# Mutating a minibinder against a DUF1871 family protein

The target is a DUF1871 family protein from Acidobacteriota.

Target sequence: MMDKGESRQIRVQIRHVLLDVWDPIGVKDVPNAQDEYDSYIGRVYELLMGNSPDRELAEYLFAVVRDDMGLDGAKISDMNATVKALREIQIIPVDSN

Starting binder sequence: PPPSPEARREARQLLDVAERAYDVGLAKLLRELAEGEDEEEAERRFRKMLKIVDRLIRKAARALQ

Folding the sequences together gives this model.
């Protein structure tokens, strides 16, 4: 079971990945725009915690770029770097067993 | 008092991003219309980009206050 502090920590890491790796609008270095992707964190968190396939995560991110941001030219495969970074988030720091 | 150097830099960064986003969105809209895509869908996507541009511009305005 995930406690509130762990959920918040994971959501902060998601925010950083969306800004540092994904960033389709280009706001990562703009302090007052660091919240630009916050409305997408919840769904990404759900997909990660639900162990959804990489394709479903990539499809969601692609759909946001095309449909919510109105950007074109992306392919679902362009989301692969972001999906990889999201999977590398430390959900619970664990020593061996 | 005039905006601080940090506030001016922040506003410039926001406006640069907003201008780029607007230009990309407009070019995409025009290309879709020229290619005969559904006008209503193309305009809907452009309006979503305009909401993002509007948020960025308002943040820049606040930084300069």
């Amino acid at each position: 079971m995930m406690d509130k502090g762990e959920s918040r920590q994971i959501r902060v890491q998601i925010r950083h990945v969306l800004l540092d790796v994904w960033d389709p609008i280009g706001v990562k270095d703009v302090p007052n725009a660091q919240d630009e992707y916050d409305s997408y964190i919840g769904r990404v968190y759900e997909l990660l915690m639900g162990n959804s396939p990489d394709r479903e995560l990539a499809e969601y991110l692609f759909a946001v770029v095309r449909d919510d941001m109105g950007l074109d030219g992306a392919k679902i495969s362009d989301m692969n770097a972001t999906v990889k970074a999201l999977r590398e988030i430390q959900i619970i720091p664990v020593d061996s067993n | 008092p005039p905006p601080s150097p940090e506030a001016r830099r922040e506003a410039r960064q926001l406006l640069d991003v907003a201008e780029r986003a607007y230009d990309v969105g407009l070019a995409k809209l025009l290309r879709e219309l020229a290619e005969g895509e559904d006008e209503e869908e193309a305009e809907r996507r452009f309006r979503k980009m305009l909401k993002i541009v509007d948020r960025l511009i308002r943040k820049a305005a606040r930084a300069l206050q």

All structures and binding effects described here are computed, not measured.

## 1. What does E37R/A63V do to the starting binder?

It gives a predicted gain, and both mutations are carried forward. On the binder's second helix, A63 has no steady target contact, whereas the larger V63 rests against target N32. Binder loop position 37 makes no lasting contact as either glutamate or arginine. The added packing may help, but the two mutations' effects cannot be separated.

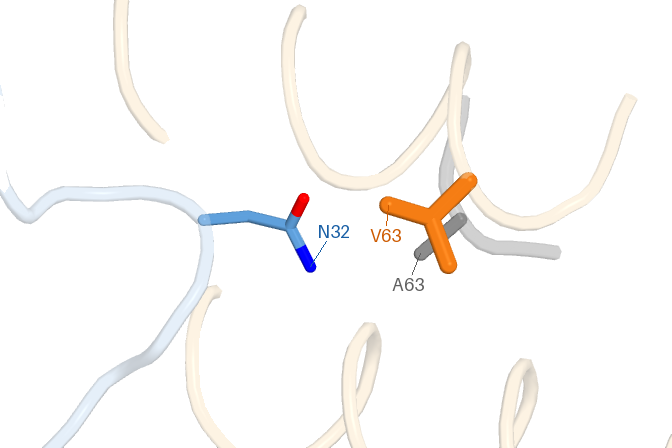
A63V beside target N32, with the old side chain in gray, the new one in orange and target residues in blue. Here and below, any dashes link polar atoms that lie close in one sampled model; only those that persist from model to model count as bonds in the text.

## 2. How does L14F/R45K fare?

By the model, this design is far less likely to bind, and it is dropped. Beforehand, L14 on the binder's first helix lies against target V30 and N32, and R45 on the second against target R66 and G70. Afterward the binder cannot be placed with confidence, so there are no reliable contacts to show which mutation does the harm.

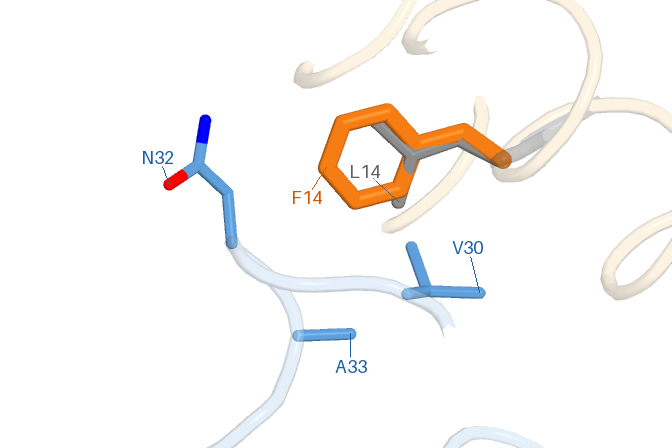
L14F with target V30, N32 and A33.

## 3. What is the effect of E32M?

Predicted binding is about the same, so the binder keeps E32. This first-helix glutamate sits near target D72, another negative charge. Methionine removes that pairing and leans on D72, which also gains a backbone hydrogen bond from binder K28 and a salt bridge with binder R37. These contacts look favorable and do not explain the flat result.

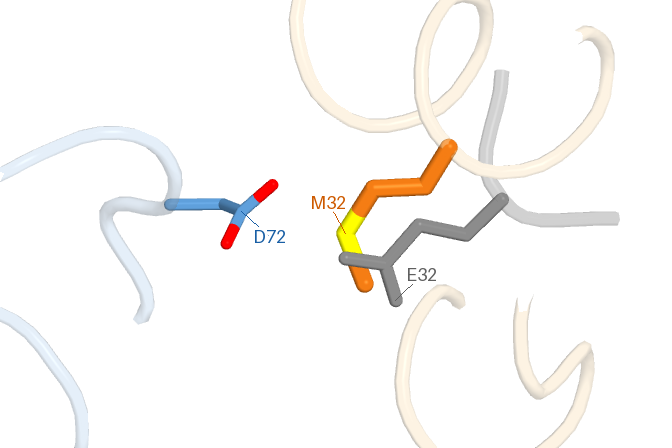
E32M next to target D72.

## 4. What happens with Q13F?

The result is a predicted loss, and the mutation is discarded. Binder Q13, on the first helix, touches target V30; with phenylalanine there, the binder's placement becomes uncertain. A rigid aromatic ring may fit poorly beside this target loop, though no dependable structure confirms it.

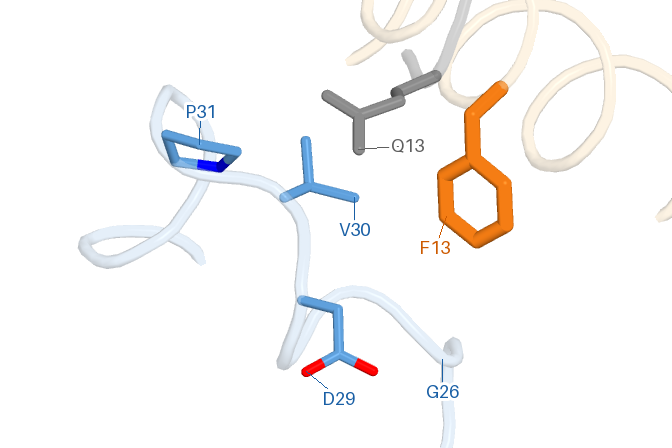
Q13F with target G26, D29, V30 and P31.

## 5. How does E10D compare with the best design so far?

The model makes it more likely to bind, and D10 is kept. On the binder's first helix, E10 hydrogen-bonds to target N32. Aspartate has the same charge but is one carbon shorter, and it only grazes target P31 and N32. The contacts do not account for the gain, but they suggest that this hydrogen bond is dispensable.

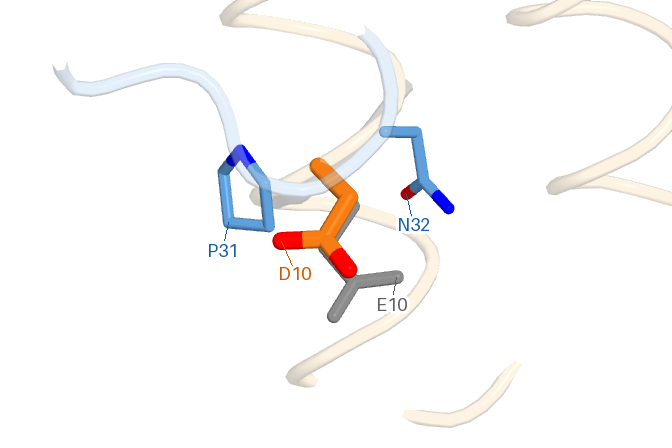
E10D near target P31 and N32.

## 6. What does Q13S/R55H change?

It brings a predicted loss, and neither mutation stays. In the best design so far, Q13 only brushes target D29, V30 and P31, while serine settles against V30. On the binder's second helix, R55 forms a salt bridge with target E36. Histidine, usually uncharged, offers a hydrogen bond instead, and binder L56 gains contact with E36. Losing the charge pair is a plausible cost, though S13 may share the blame.

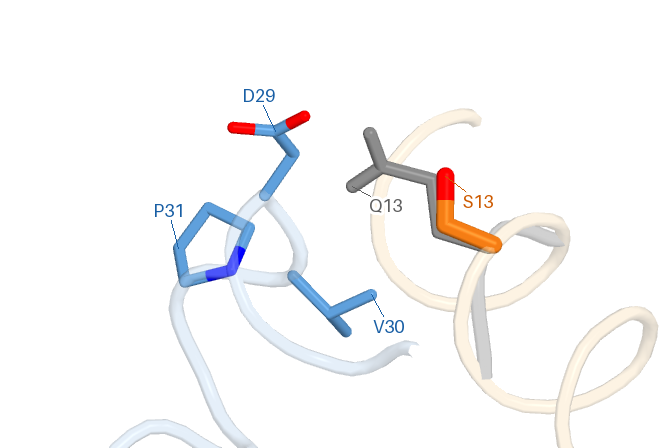
Q13S with target D29, V30 and P31.

## 7. What follows from K28Q?

A large predicted gain follows, making this the best design so far. Binder K28, on the first helix, has a salt bridge with target D72. Glutamine instead hydrogen-bonds to the backbone of target G70 and D72 and lies against L71 and D72. Its amide can both donate and accept hydrogen bonds, which probably suits the exposed backbone of this loop.

Target D72 also finds a new charge partner in binder R37, while binder V17 and M49 gain contact with target V30 and I25, respectively.

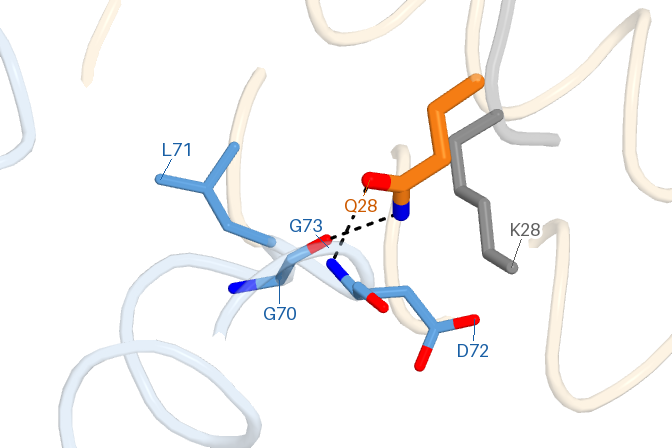
K28Q beside target G70, L71, D72 and G73.

## 8. How does the binder respond to V17S/I52A?

It becomes much less likely to bind, by the model, so V17 and I52 remain. V17 on the first helix sits against target V27 and V30, and I52 on the second against target I25 and M69. The polar S17 merely skims target G26, V27 and V30, and the short A52 hardly reaches target I25 and E36. Lost hydrophobic packing is the likely cause, although each mutation's share is unknown.

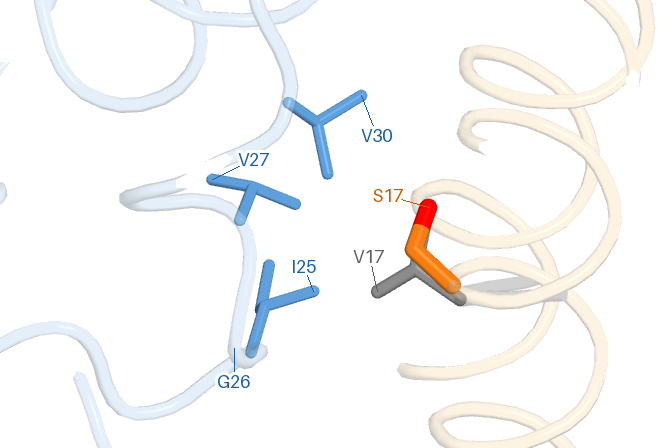
V17S with target I25, G26, V27 and V30.

## 9. What does L14F do on its own?

It causes a large predicted loss and is not kept. Binder L14 contacts target V30 and N32. Phenylalanine retains those contacts and reaches target A33, while binder R20 and K48 gain hydrogen bonds to the target backbone and binder R45 loses contact with target D72. The added contacts do not explain the loss; perhaps the ring shifts how the helices sit. The result also suggests that L14F could have been enough to spoil design 2.

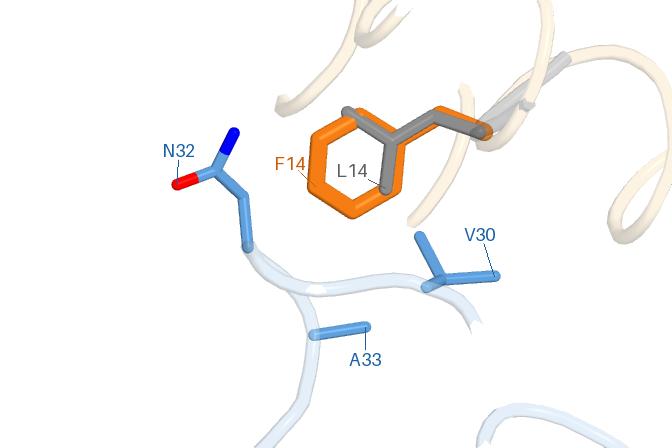
L14F beside target V30, N32 and A33.

## 10. Where does Q28N/R37E lead?

It leads to a large predicted loss, so Q28 and R37 stay. Asparagine keeps the amide on a shorter side chain and scarcely touches target G70 and D72, giving up the backbone hydrogen bonds that glutamine makes there. Reversing the charge at binder position 37 removes its salt bridge with target D72, although binder R31 forms one instead. Reach probably matters at position 28, but either mutation could contribute.

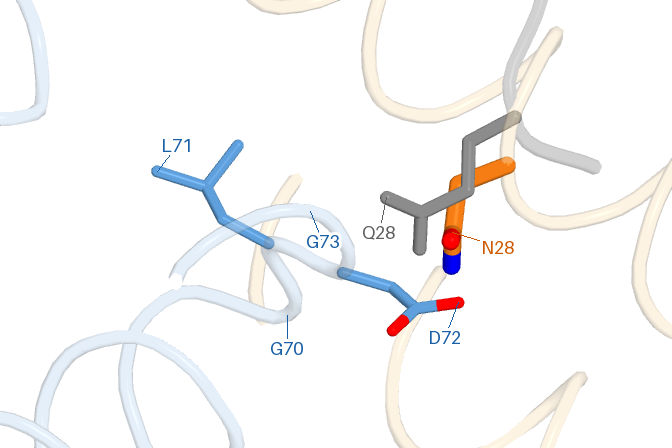
Q28N with target G70, L71, D72 and G73.

## 11. What about Q28M/R55Q?

By the model, binding is far less likely, and the pair is set aside. Binder M28 still lies against target L71, but its side chain cannot replace glutamine's hydrogen bonds to the backbone of target G70 and D72. Binder Q55 only grazes target E36, where arginine makes a salt bridge. The bridge from binder R37 to target D72 goes too. Losing these polar contacts probably explains the drop, with neither mutation singled out.

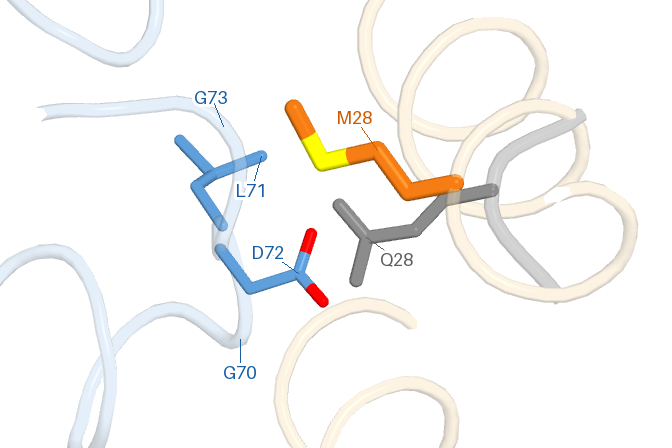
Q28M near target G70, L71, D72 and G73.

## 12. How does Q13T fare?

The predicted loss is large, and the best design so far is unchanged. Binder Q13 lightly touches target D29, V30 and P31, whereas threonine presses on V30. Binder R31 gains a salt bridge with target D72, but binder V17, R45 and M49 lose their respective contacts with target V30, D72 and I25. Closer contact at position 13 may come at the expense of packing elsewhere.

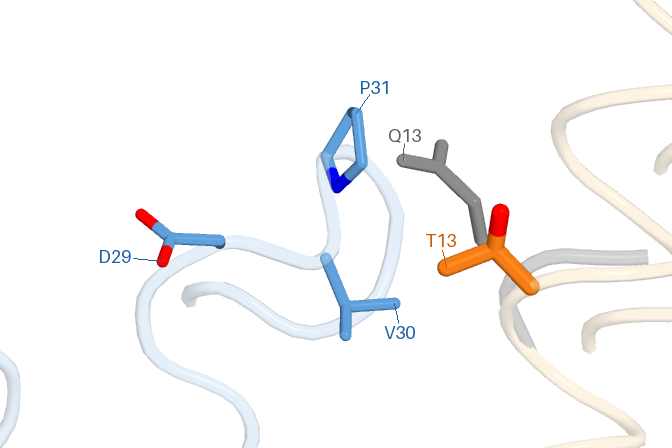
Q13T with target D29, V30 and P31.

## 13. What does Q13H do at the same position?

This design is also much less likely to bind, by the model, and is dropped. Histidine lies against target D29 and V30, which glutamine only brushes. Binder V17 shifts from target V30 to I25, binder L14 loses target N32, and binder R45 loses target D72. As with threonine, leaning on the target loop from here may unsettle the overall fit.

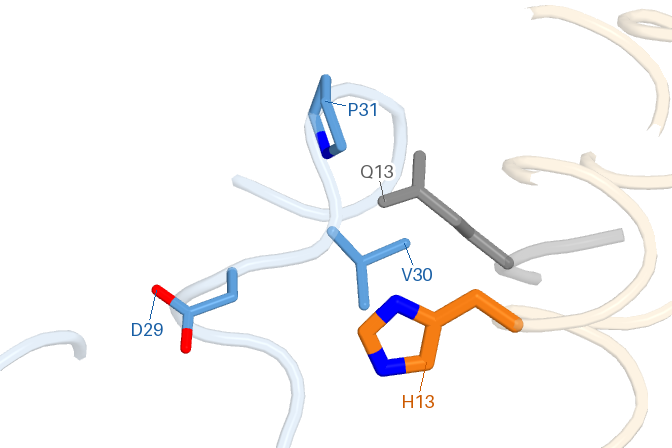
Q13H beside target D29, V30 and P31.

## 14. What comes of Q13A/A21N?

The pair yields a predicted gain and is carried forward. Binder A13 only grazes target V30, keeping the contact light, as glutamine does. Farther along the first helix, A21 has no steady target contact, while N21 rests on target I25 and hydrogen-bonds to its backbone.

Elsewhere, binder R44 gains a salt bridge with target D67, binder R37 loses its bridge with target D72, and binder V17 moves from target V30 to I25. The new backbone bond and alanine's preference for helices could both help, but neither mutation is tested alone.

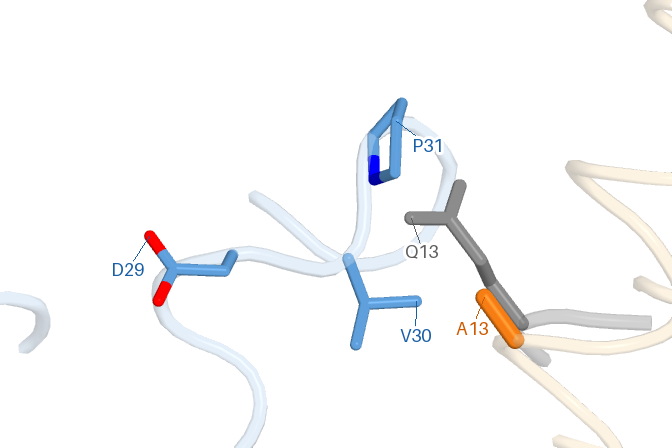
Q13A near target D29, V30 and P31.

## 15. What is the effect of E32S?

The prediction hardly moves, and E32 is retained. Serine removes the binder's negative charge near target D72 and makes no steady contact of its own. Together with E32M, this suggests that the nearby like charges cost little.

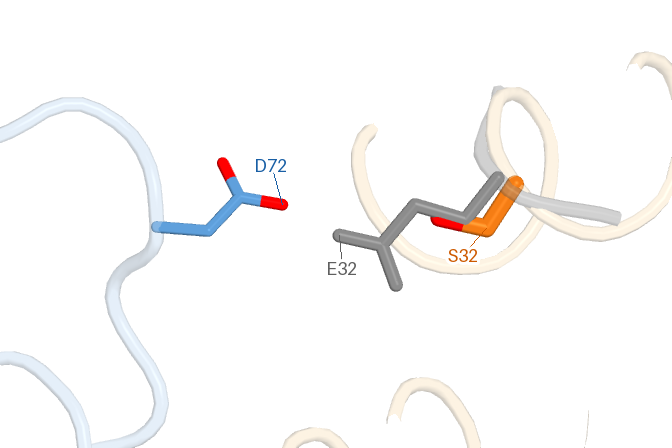
E32S with target D72.

## 16. How does I52V/L56H compare with the best design so far?

The model finds it less likely to bind, so it is not adopted. Binder I52 spans target I25 and M69, but the shorter valine holds only I25. Also on the second helix, L56 skims target I25, V27, A33 and E36, whereas histidine rests on E36 and hydrogen-bonds to it. Meanwhile binder K59 loses its salt bridge with E36, and binder V17 loses target I25. The new bond may not repay those losses, though the two mutations cannot be judged separately.

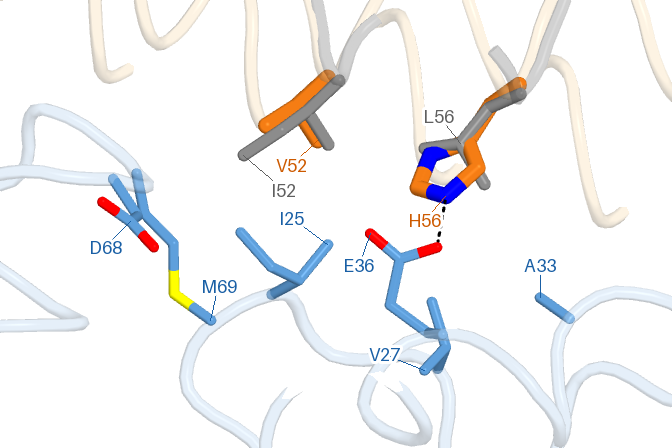
I52V/L56H with target I25, V27, A33, E36, D68 and M69.

## What this target wants from a binder

The best design overall is design 14, which carries E10D/Q13A/A21N/K28Q/E37R/A63V. By the model it is far more likely to bind than the starting binder, and its interface is predicted with confidence.

Final binder sequence: PPPSPEARRDARALLDVAERNYDVGLAQLLRELAEGRDEEEAERRFRKMLKIVDRLIRKAARVLQ

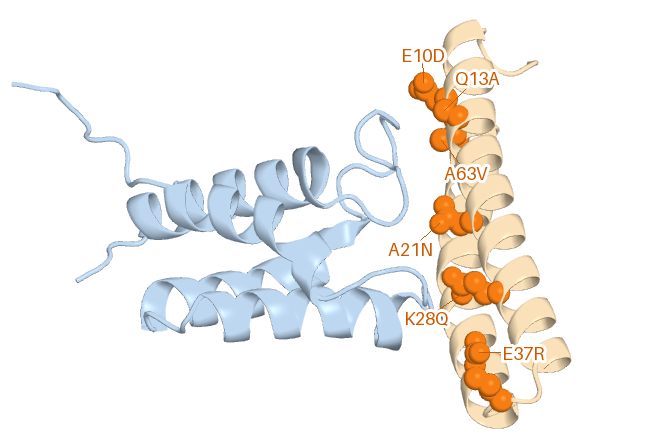
The whole final complex, with the target in pale blue, the binder in pale orange and the side chains that differ from the start as orange spheres.

The predictions favor a hydrophobic center of moderately sized side chains. Binder L14 covers target V30 and N32, binder V17 covers target I25, G26 and V27, binder M49 meets target L71, and binder I52 spans target I25 and M69. Binder V63 adds packing against target N32.

Around that center, they favor amides that reach the backbone of the target's loops. Binder Q28, bonded to target G70 and D72, has the clearest support; binder N21, bonded to target I25, is supported only in combination with A13. Positive side chains appear to suit the target's acidic residues: binder R55 pairs with target E36, binder K59 with target D35 and E36, and binder R44 with target D67. Light contact seems enough from binder D10 and A13, and binder position 32 is indifferent to the replacements tried.

The predictions disfavor phenylalanine at binder position 14, and phenylalanine, threonine or histidine at 13. On the evidence of paired mutations, they also disfavor shrinking V17 or I52 and replacing Q28 or R55. Extra contacts alone are a poor guide, since several designs add them without any predicted gain.